# Where a small helical binder meets an SRPBCC family protein

The target is an SRPBCC family protein from an unclassified member of the Gemmatimonadota.

Target sequence: MGPVSFTYSSTVPAPIDKVFALISNPARMPEWLPRCVDVKATTHDKSPGKGARYKLTFQRDVHQHESVIEIIDFSPPHTFGWVEIYHRAGSKTFFGLGFEGGSTKVTFKHIWVPNGFRSWLNGQFYRRRNAHRMFDGLINNLRKALIR

Starting binder, a 79-residue minibinder: NDEFATDAENEEFKAEFVEIMLLFLRQQGLPDLADAFFAKSKQVSGKGMYAFRRVLMSGPPNDDGTPEEAVRKLRAFLA

Predicted complex (target, then binder):
Amino acid sequence: MGPVSFTYSSTVPAPIDKVFALISNPARMPEWLPRCVDVKATTHDKSPGKGARYKLTFQRDVHQHESVIEIIDFSPPHTFGWVEIYHRAGSKTFFGLGFEGGSTKVTFKHIWVPNGFRSWLNGQFYRRRNAHRMFDGLINNLRKALIR
Amino acid sequence: NDEFATDAENEEFKAEFVEIMLLFLRQQGLPDLADAFFAKSKQVSGKGMYAFRRVLMSGPPNDDGTPEEAVRKLRAFLA
């Protein structure tokens, strides 16, 4: 089975530079990335940008888990993306920002490679639903962080 | 979670599953089979489609299955 991608778009009522400054600064991810409670740089002498790595901590029920990401796309004010390195190797996440009449159209894309047919089929049901719910959550959080 | 208990929920599942399987068959270069599956789907209830999904998902542990196996199971479903 080849790569699978899920793409969602929504509009936030904020200028493109403000949206990009929020989402492209990993230290601010706990403000908008659902369940993310902490972010630590693991490349200390490197500003946010392509090649910089961060350890993200997520709260899941009574436990926390960590994910390490590397920035692989950083083109202000339009694109920002990362790859997960250890827990979800090969999965990539991208944000594309477009100008839309004083607001910003946020396009989210998540890409992964299923191991075979059954993972592909499960992914179409469960990853698609979970990705959509996660996107709705992060869009709502972006709106709150940018307006209030 | 698989909570298709009502007729409405089973029909919502069926619509989504049919769409996913049509995508699969077109990606495999099997548009005639996709058309046959779509036609068959109009004759099969949501519960029947859920049972077919279980057949597609069945297999040995640690064996994720192949597109070819899924196509074989689909051809048997259409027969």

Every structure and every verdict below is computed; none has been tested by experiment.

## Helix 3 and the quiet edges

The first mutant carries two replacements in the binder: aspartate 2 to glutamate, in the loose N-terminal stretch, and arginine 53 to tyrosine, on helix 3. Asp2 touches nothing on the target, while Arg53 lies against the target's Phe125. Together the changes are predicted to be neutral, so the starting design remains the baseline. Tyr53 still covers Phe125 and now reaches the target's Leu121 as well, but Asp64 of the binder loses its packing on the target's Arg118. That loss may offset the gain.

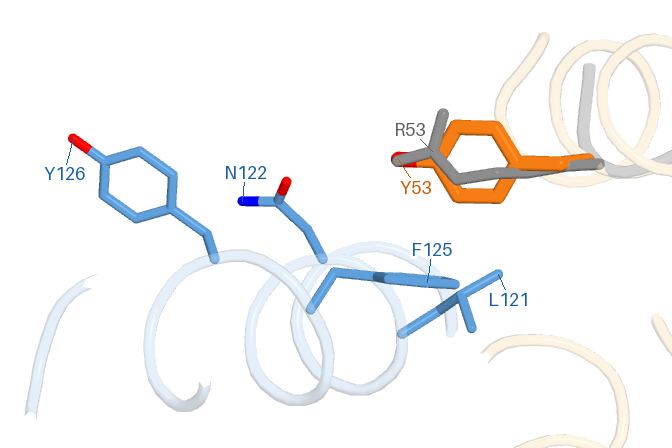
Arginine 53 to tyrosine, with the old side chain in gray, the new one in orange and the target's Leu121, Asn122, Phe125 and Tyr126 in blue. Dashes in these pictures mark polar contacts in a single prediction; some don't hold up in repeat predictions, and the text doesn't count them.

The next mutant changes tyrosine 50 to asparagine, also on helix 3 but turned away from the target, where it makes no contact. Predicted binding is about level with the baseline, which stands. Asn50 makes no contact either. The model does lose the packing of the binder's Arg53 on Phe125, a shift that the replacement itself doesn't explain.

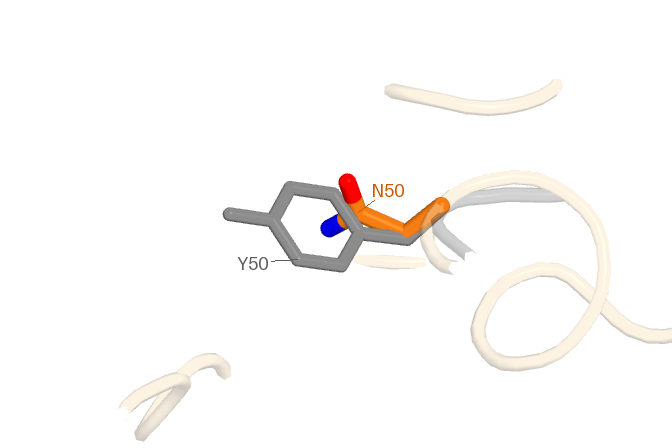
Tyrosine 50 to asparagine, with no target residue close enough to be drawn.

Threonine 66 to serine comes next, in the loop before helix 4. Thr66 only grazes the target's Phe117. The replacement is expected to make no real difference, and the baseline is unchanged. Ser66 keeps the same marginal touch, plausibly because the two side chains are so alike: both are small and carry a hydroxyl.

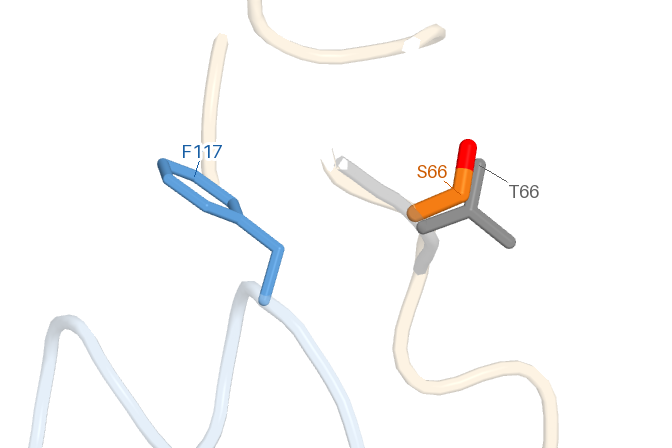
Threonine 66 to serine, beside the target's Phe117.

Another mutant pairs proline 31 to aspartate, on helix 2, with asparagine 62 to aspartate, in the loop after helix 3. Neither original residue contacts the target. The pair is predicted to be neutral, and the baseline holds. Both new aspartates also stay clear of the target. Nearby, the backbone of the binder's Met57 gains a hydrogen bond to Arg118, while Asp63 loses its salt bridge with that same arginine, an exchange that fits a level result.

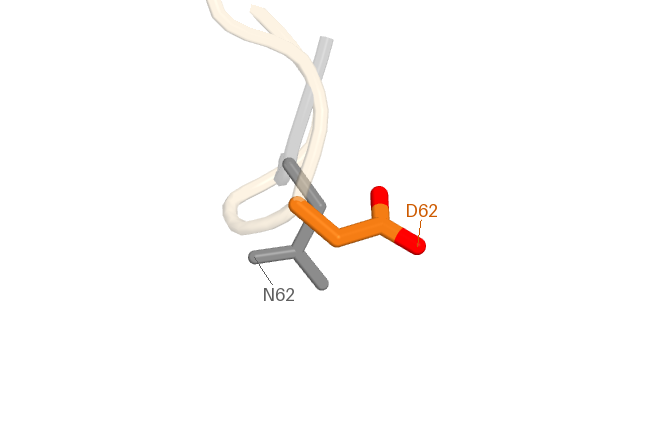
Asparagine 62 to aspartate, with no target residue close enough to be drawn.

## Helix 1 and the loop around Asp64

Here phenylalanine 24 becomes lysine and aspartate 64 becomes asparagine. Phe24, on helix 1, packs against the target's Met1, Phe117 and Trp120. Asp64, in the loop before helix 4, is held by backbone hydrogen bonds with Phe117 and Arg118, while its side chain bonds to Ser119 and to the backbone of Gly116 and Ser119. This mutant is expected to be a much weaker binder, so the baseline is kept. The model no longer settles on a placement, leaving no new contacts to read. A charged lysine is a poor match for such a greasy, aromatic patch, but the asparagine may share the blame.

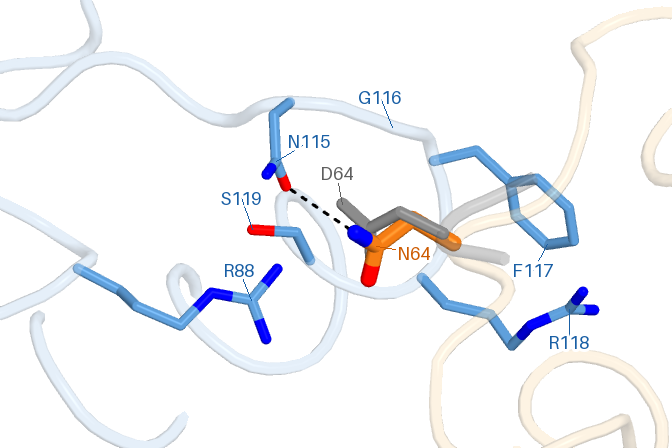
Aspartate 64 to asparagine, with the target's Arg88, Asn115, Gly116, Phe117, Arg118 and Ser119.

Isoleucine 20 to asparagine is combined with glycine 65 to alanine. Ile20 sits on helix 1 against the target's Trp120, Gln124 and Phe125; Gly65 shares backbone hydrogen bonds with Phe117. The prediction is strongly deleterious, and the baseline stays put. Again the model gives no trustworthy arrangement. Polar asparagine probably suits the space between Trp120 and Phe125 badly, though the alanine can't be cleared.

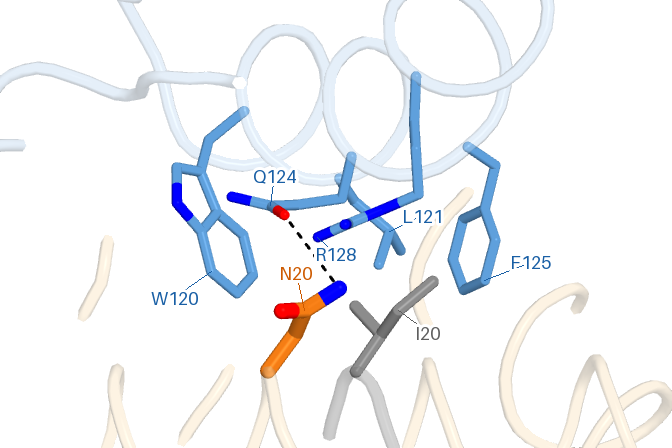
Isoleucine 20 to asparagine, with the target's Trp120, Leu121, Gln124, Phe125 and Arg128.

The following mutant takes phenylalanine 24 to leucine and serine 58 to tyrosine. Phe24 has the aromatic contacts already described, and Ser58, in the loop after helix 3, uses its backbone to hydrogen-bond with Arg118. Predicted binding falls far below the baseline, which is retained. With no reliable pose, the cause stays open: leucine is greasy but smaller and lacks a ring, while tyrosine puts much more bulk in the loop.

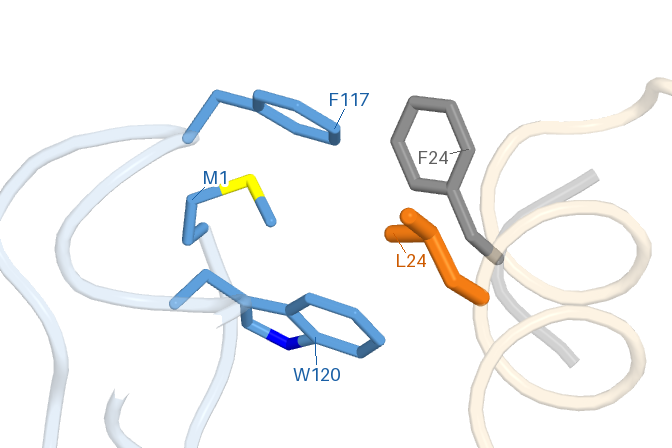
Phenylalanine 24 to leucine, with the target's Met1, Phe117 and Trp120.

Phenylalanine 4 to isoleucine and phenylalanine 17 to glycine form the next pair. Phe4 lies in the N-terminal stretch, away from the target; Phe17, on helix 1, packs on the target's Leu121 and Phe125. The mutant is expected to be a weaker binder, and the baseline is not replaced. Ile4 still makes no contact, whereas Gly17 leaves only a trace of touch on Phe125, and the binder's Met21 loses its packing on Phe117. The likeliest reason is the missing side chain at position 17.

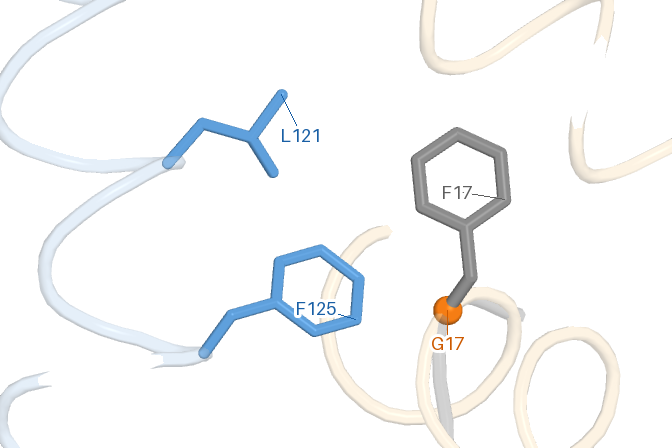
Phenylalanine 17 to glycine, with the target's Leu121 and Phe125.

Next, phenylalanine 24 becomes tyrosine and aspartate 64 becomes histidine, two positions whose contacts are familiar by now. The pair is predicted to be neutral, leaving the baseline in place. Tyr24 keeps all three partners, Met1, Phe117 and Trp120, as an aromatic ring of similar size might. His64 keeps its backbone bonds with Phe117 and Arg118 but gives up the side-chain bonds to Gly116 and Ser119. Elsewhere, the binder's Glu19 gains a salt bridge with the target's Arg128, which may help to balance the loss.

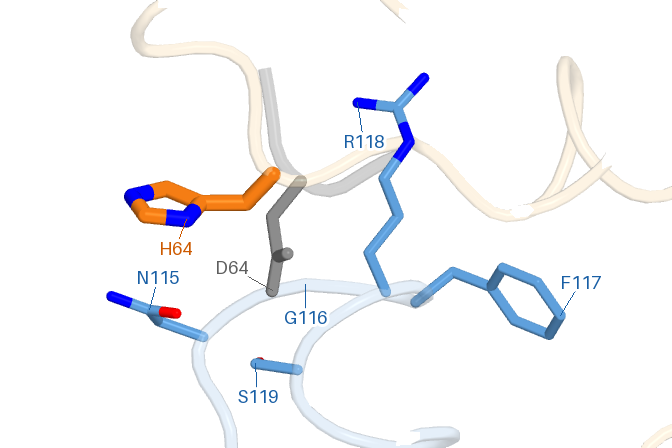
Aspartate 64 to histidine, with the target's Asn115, Gly116, Phe117, Arg118 and Ser119.

## Between helix 1 and helix 4

This mutant joins phenylalanine 17 to histidine with glutamate 69 to proline. Phe17 covers Leu121 and Phe125, and Glu69, on helix 4, forms a salt bridge with Arg118. It is expected to be a far weaker binder, so the baseline carries on. No dependable pose remains. Histidine is more polar than phenylalanine, and proline both removes a negative charge and restricts the backbone; the result doesn't say which matters more.

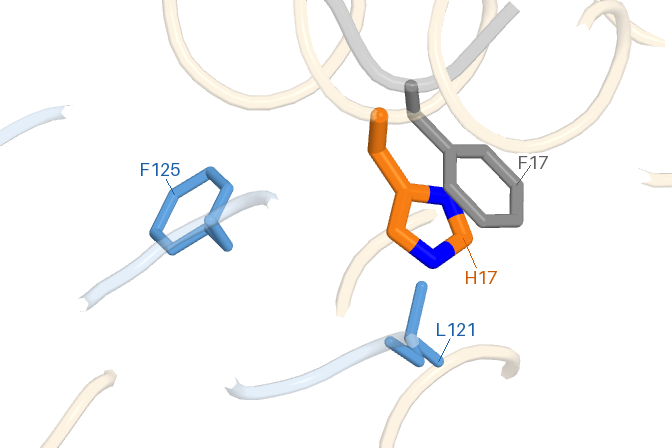
Phenylalanine 17 to histidine, with the target's Leu121 and Phe125.

Aspartate 2 to methionine returns to the N-terminal stretch, where the old residue has no partner on the target. The change is predicted to be neutral, and the baseline remains. Met2 finds no partner either, so swapping a charged side chain for a greasy one has little to act on here.

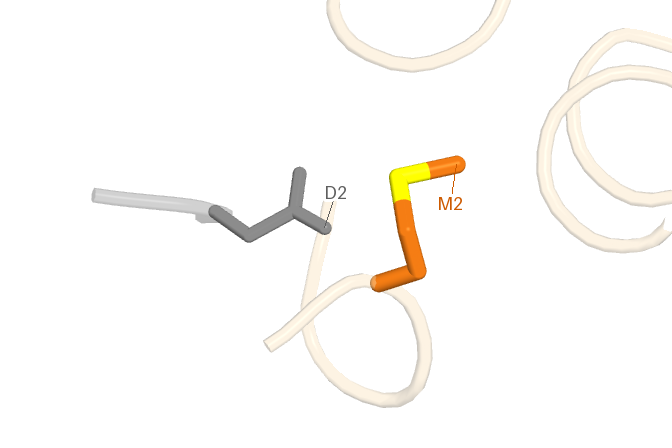
Aspartate 2 to methionine, with the old binder laid onto the new pose and no target residue close enough to be drawn.

Threonine 66 to isoleucine and alanine 70 to valine come together. Thr66 barely reaches Phe117, while Ala70, on helix 4, packs directly on it. Predicted binding drops sharply, and the baseline is untouched. The pose is too uncertain to show new contacts. Both replacements add greasy bulk near Phe117, so crowding is a reasonable guess, with no way to divide it between them.

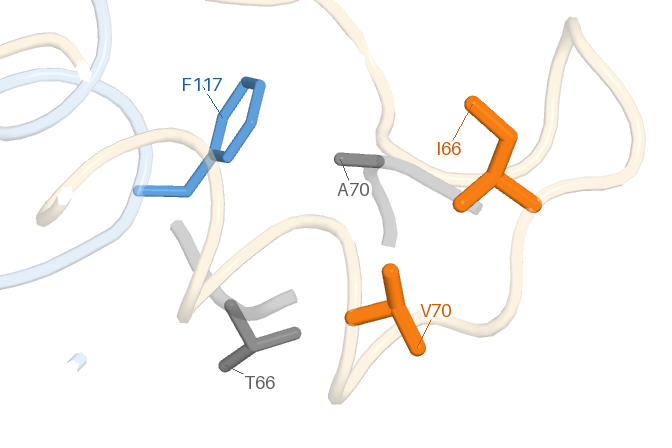
Alanine 70 to valine and threonine 66 to isoleucine, with the variant laid onto the earlier design's pose beside the target's Phe117.

## Position 57 and the arginine side of helix 1

Methionine 57 to glutamine is a single replacement on helix 3, where Met57 packs on the target's Arg118 and Leu121. It is predicted to be beneficial, and the glutamine 57 mutant becomes the new baseline. Gln57 still packs on Leu121 and adds a hydrogen bond to the target's Asn122, a polar pairing that methionine can't offer. The model also gains a salt bridge between the binder's Glu19 and Arg128, though it loses the one between Asp63 and Arg118.

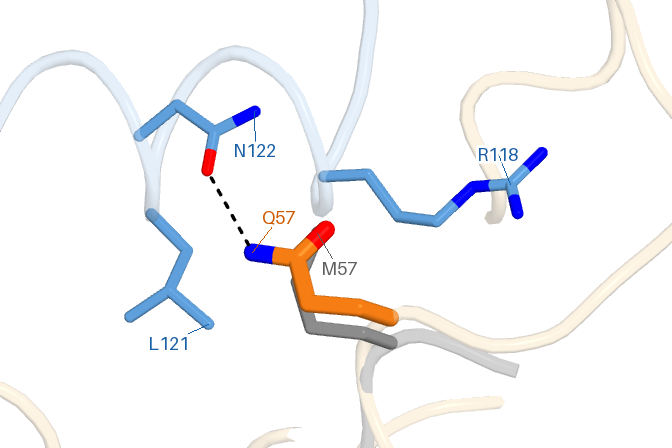
Methionine 57 to glutamine, with the target's Arg118, Leu121 and Asn122.

On this new baseline, glutamate 19 becomes glycine. Glu19, on helix 1, holds the salt bridge with Arg128. The mutant is expected to bind about as well as the baseline, which is kept. Gly19 has no steady contact, so the salt bridge appears to add little by itself, perhaps because it lies at an exposed edge.

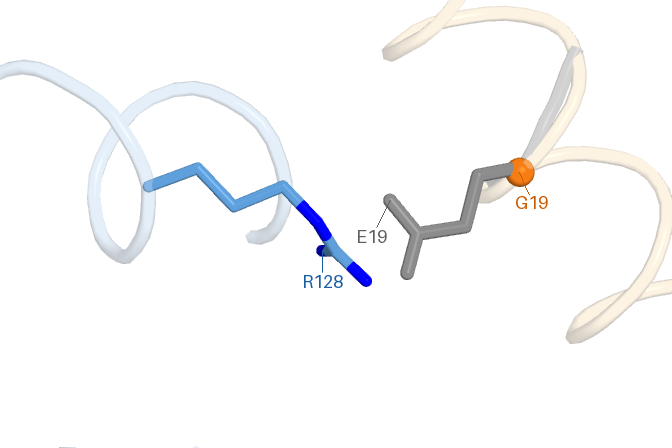
Glutamate 19 to glycine, with the target's Arg128.

Phenylalanine 13 to methionine is paired with glutamate 16 to tyrosine, both on helix 1. Phe13 packs on Phe125; Glu16 packs on Arg128 and Arg129 and forms a salt bridge with Arg129. The pair is predicted to be neutral, and the baseline doesn't move. Met13 touches Phe125 and Arg129, while Tyr16 lies against Phe125, Arg128 and Arg129. This added packing may be paid for by the lost salt bridge and by hydrogen bonds to Arg118 that disappear from Ser58 and Asp64.

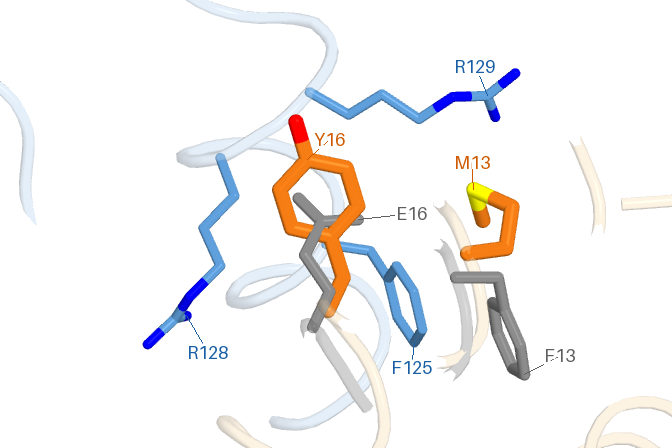
Glutamate 16 to tyrosine and phenylalanine 13 to methionine, with the target's Phe125, Arg128 and Arg129.

Another pair changes glutamate 16 to valine and arginine 53 to tyrosine. Glu16 has the arginine contacts just described, and in this baseline Arg53 packs on Phe125 and hydrogen-bonds to Asn122. The mutant is expected to be a stronger binder, and it becomes the baseline. Val16 packs on Phe125 and Arg128, and Tyr53 on Leu121 and Phe125. Two charged side chains give way to greasier ones around Phe125, which probably suits that ring, even at the cost of the salt bridge with Arg129. The credit belongs to the pair.

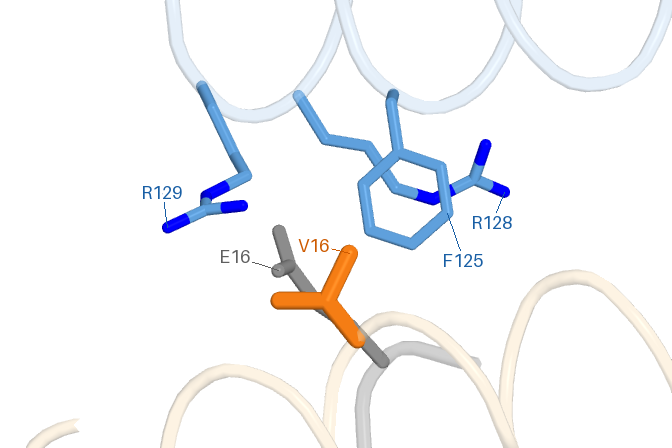
Glutamate 16 to valine, with the target's Phe125, Arg128 and Arg129.

## The loops and the rim of helix 1

Glutamate 3 to tyrosine, in the N-terminal stretch, joins serine 58 to threonine. Glu3 is away from the target, and Ser58 bonds to Arg118 through its backbone. The prediction is neutral, with the baseline retained. Tyr3 stays clear of the target, and Thr58 keeps the backbone bond, as a modest change of side chain might allow.

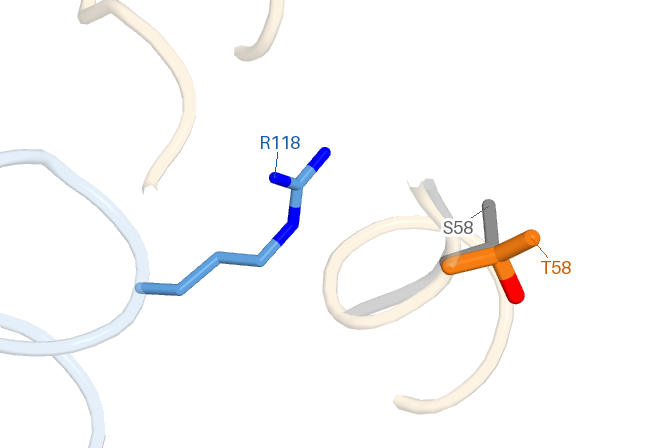
Serine 58 to threonine, with the target's Arg118.

Finally, glutamate 19 becomes tryptophan and threonine 66 becomes methionine. Glu19 again pairs with Arg128, and Thr66 only brushes Phe117. The mutant is predicted to be strongly deleterious, so the baseline survives. Trp19 finds no steady partner and Met66 still only brushes Phe117, while Val16 and Ile20 lose their packing on Arg128 and Gln57 its bond to Asn122. Large side chains may disturb the fit, but the contacts can't say which one does.

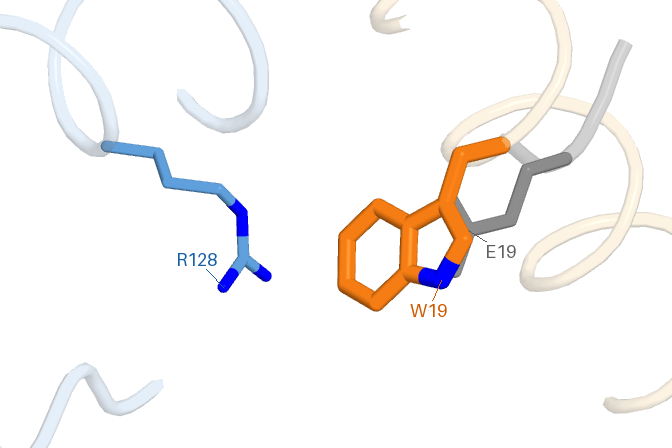
Glutamate 19 to tryptophan, with the target's Arg128.

## The complete interface

The best design overall is therefore the mutant with valine 16, tyrosine 53 and glutamine 57, predicted to be a much stronger binder than the starting design.

Final binder: NDEFATDAENEEFKAVFVEIMLLFLRQQGLPDLADAFFAKSKQVSGKGMYAFYRVLQSGPPNDDGTPEEAVRKLRAFLA

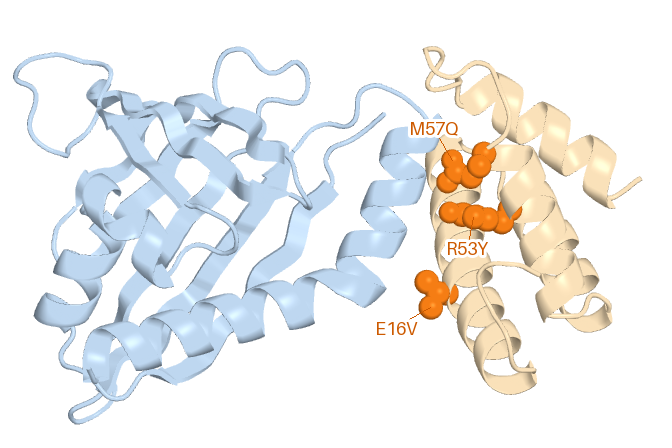
The whole final complex, with the target in pale blue, the binder in pale orange and the side chains that differ from the start as orange spheres.

## What this target wants from a binder

The predictions favor a greasy face on helix 1, set against the target's Phe117, Trp120, Leu121 and Phe125. Position 17 needs a large hydrophobic side chain: glycine weakens the design, and histidine appears in a pair that does far worse. Position 24 seems to want an aromatic ring, since tyrosine is tolerated while lysine and leucine both occur in failing pairs. Ile20 is best left greasy, though the evidence against asparagine is shared with a change at Gly65. Position 13 accepts methionine, at least beside tyrosine 16.

On helix 3, glutamine at position 57 is the clearest gain, combining packing on Leu121 with a hydrogen bond to Asn122. Valine 16 and tyrosine 53 are favored as a pair; tyrosine 53 showed no gain in the starting design, where it came with a change at position 2.

The loop from Ser58 to Gly65 works largely through its backbone, so small changes such as threonine 58 are safer than bulky ones. Asp64 adds side-chain bonds, yet histidine can stand in when tyrosine is at 24. Near Phe117, positions 66 and 70 are best kept small, although every bulky trial there involved a second change.

The target's arginines invite negative charge, but one salt bridge is not decisive: Glu19 can become glycine at no predicted cost, and Glu16 gives way to valine in the best design. What to avoid is polarity or charge in the greasy center, missing bulk at position 17 and extra bulk where the fit is close. Positions 2 and 50, which never touch the target, offer little to gain.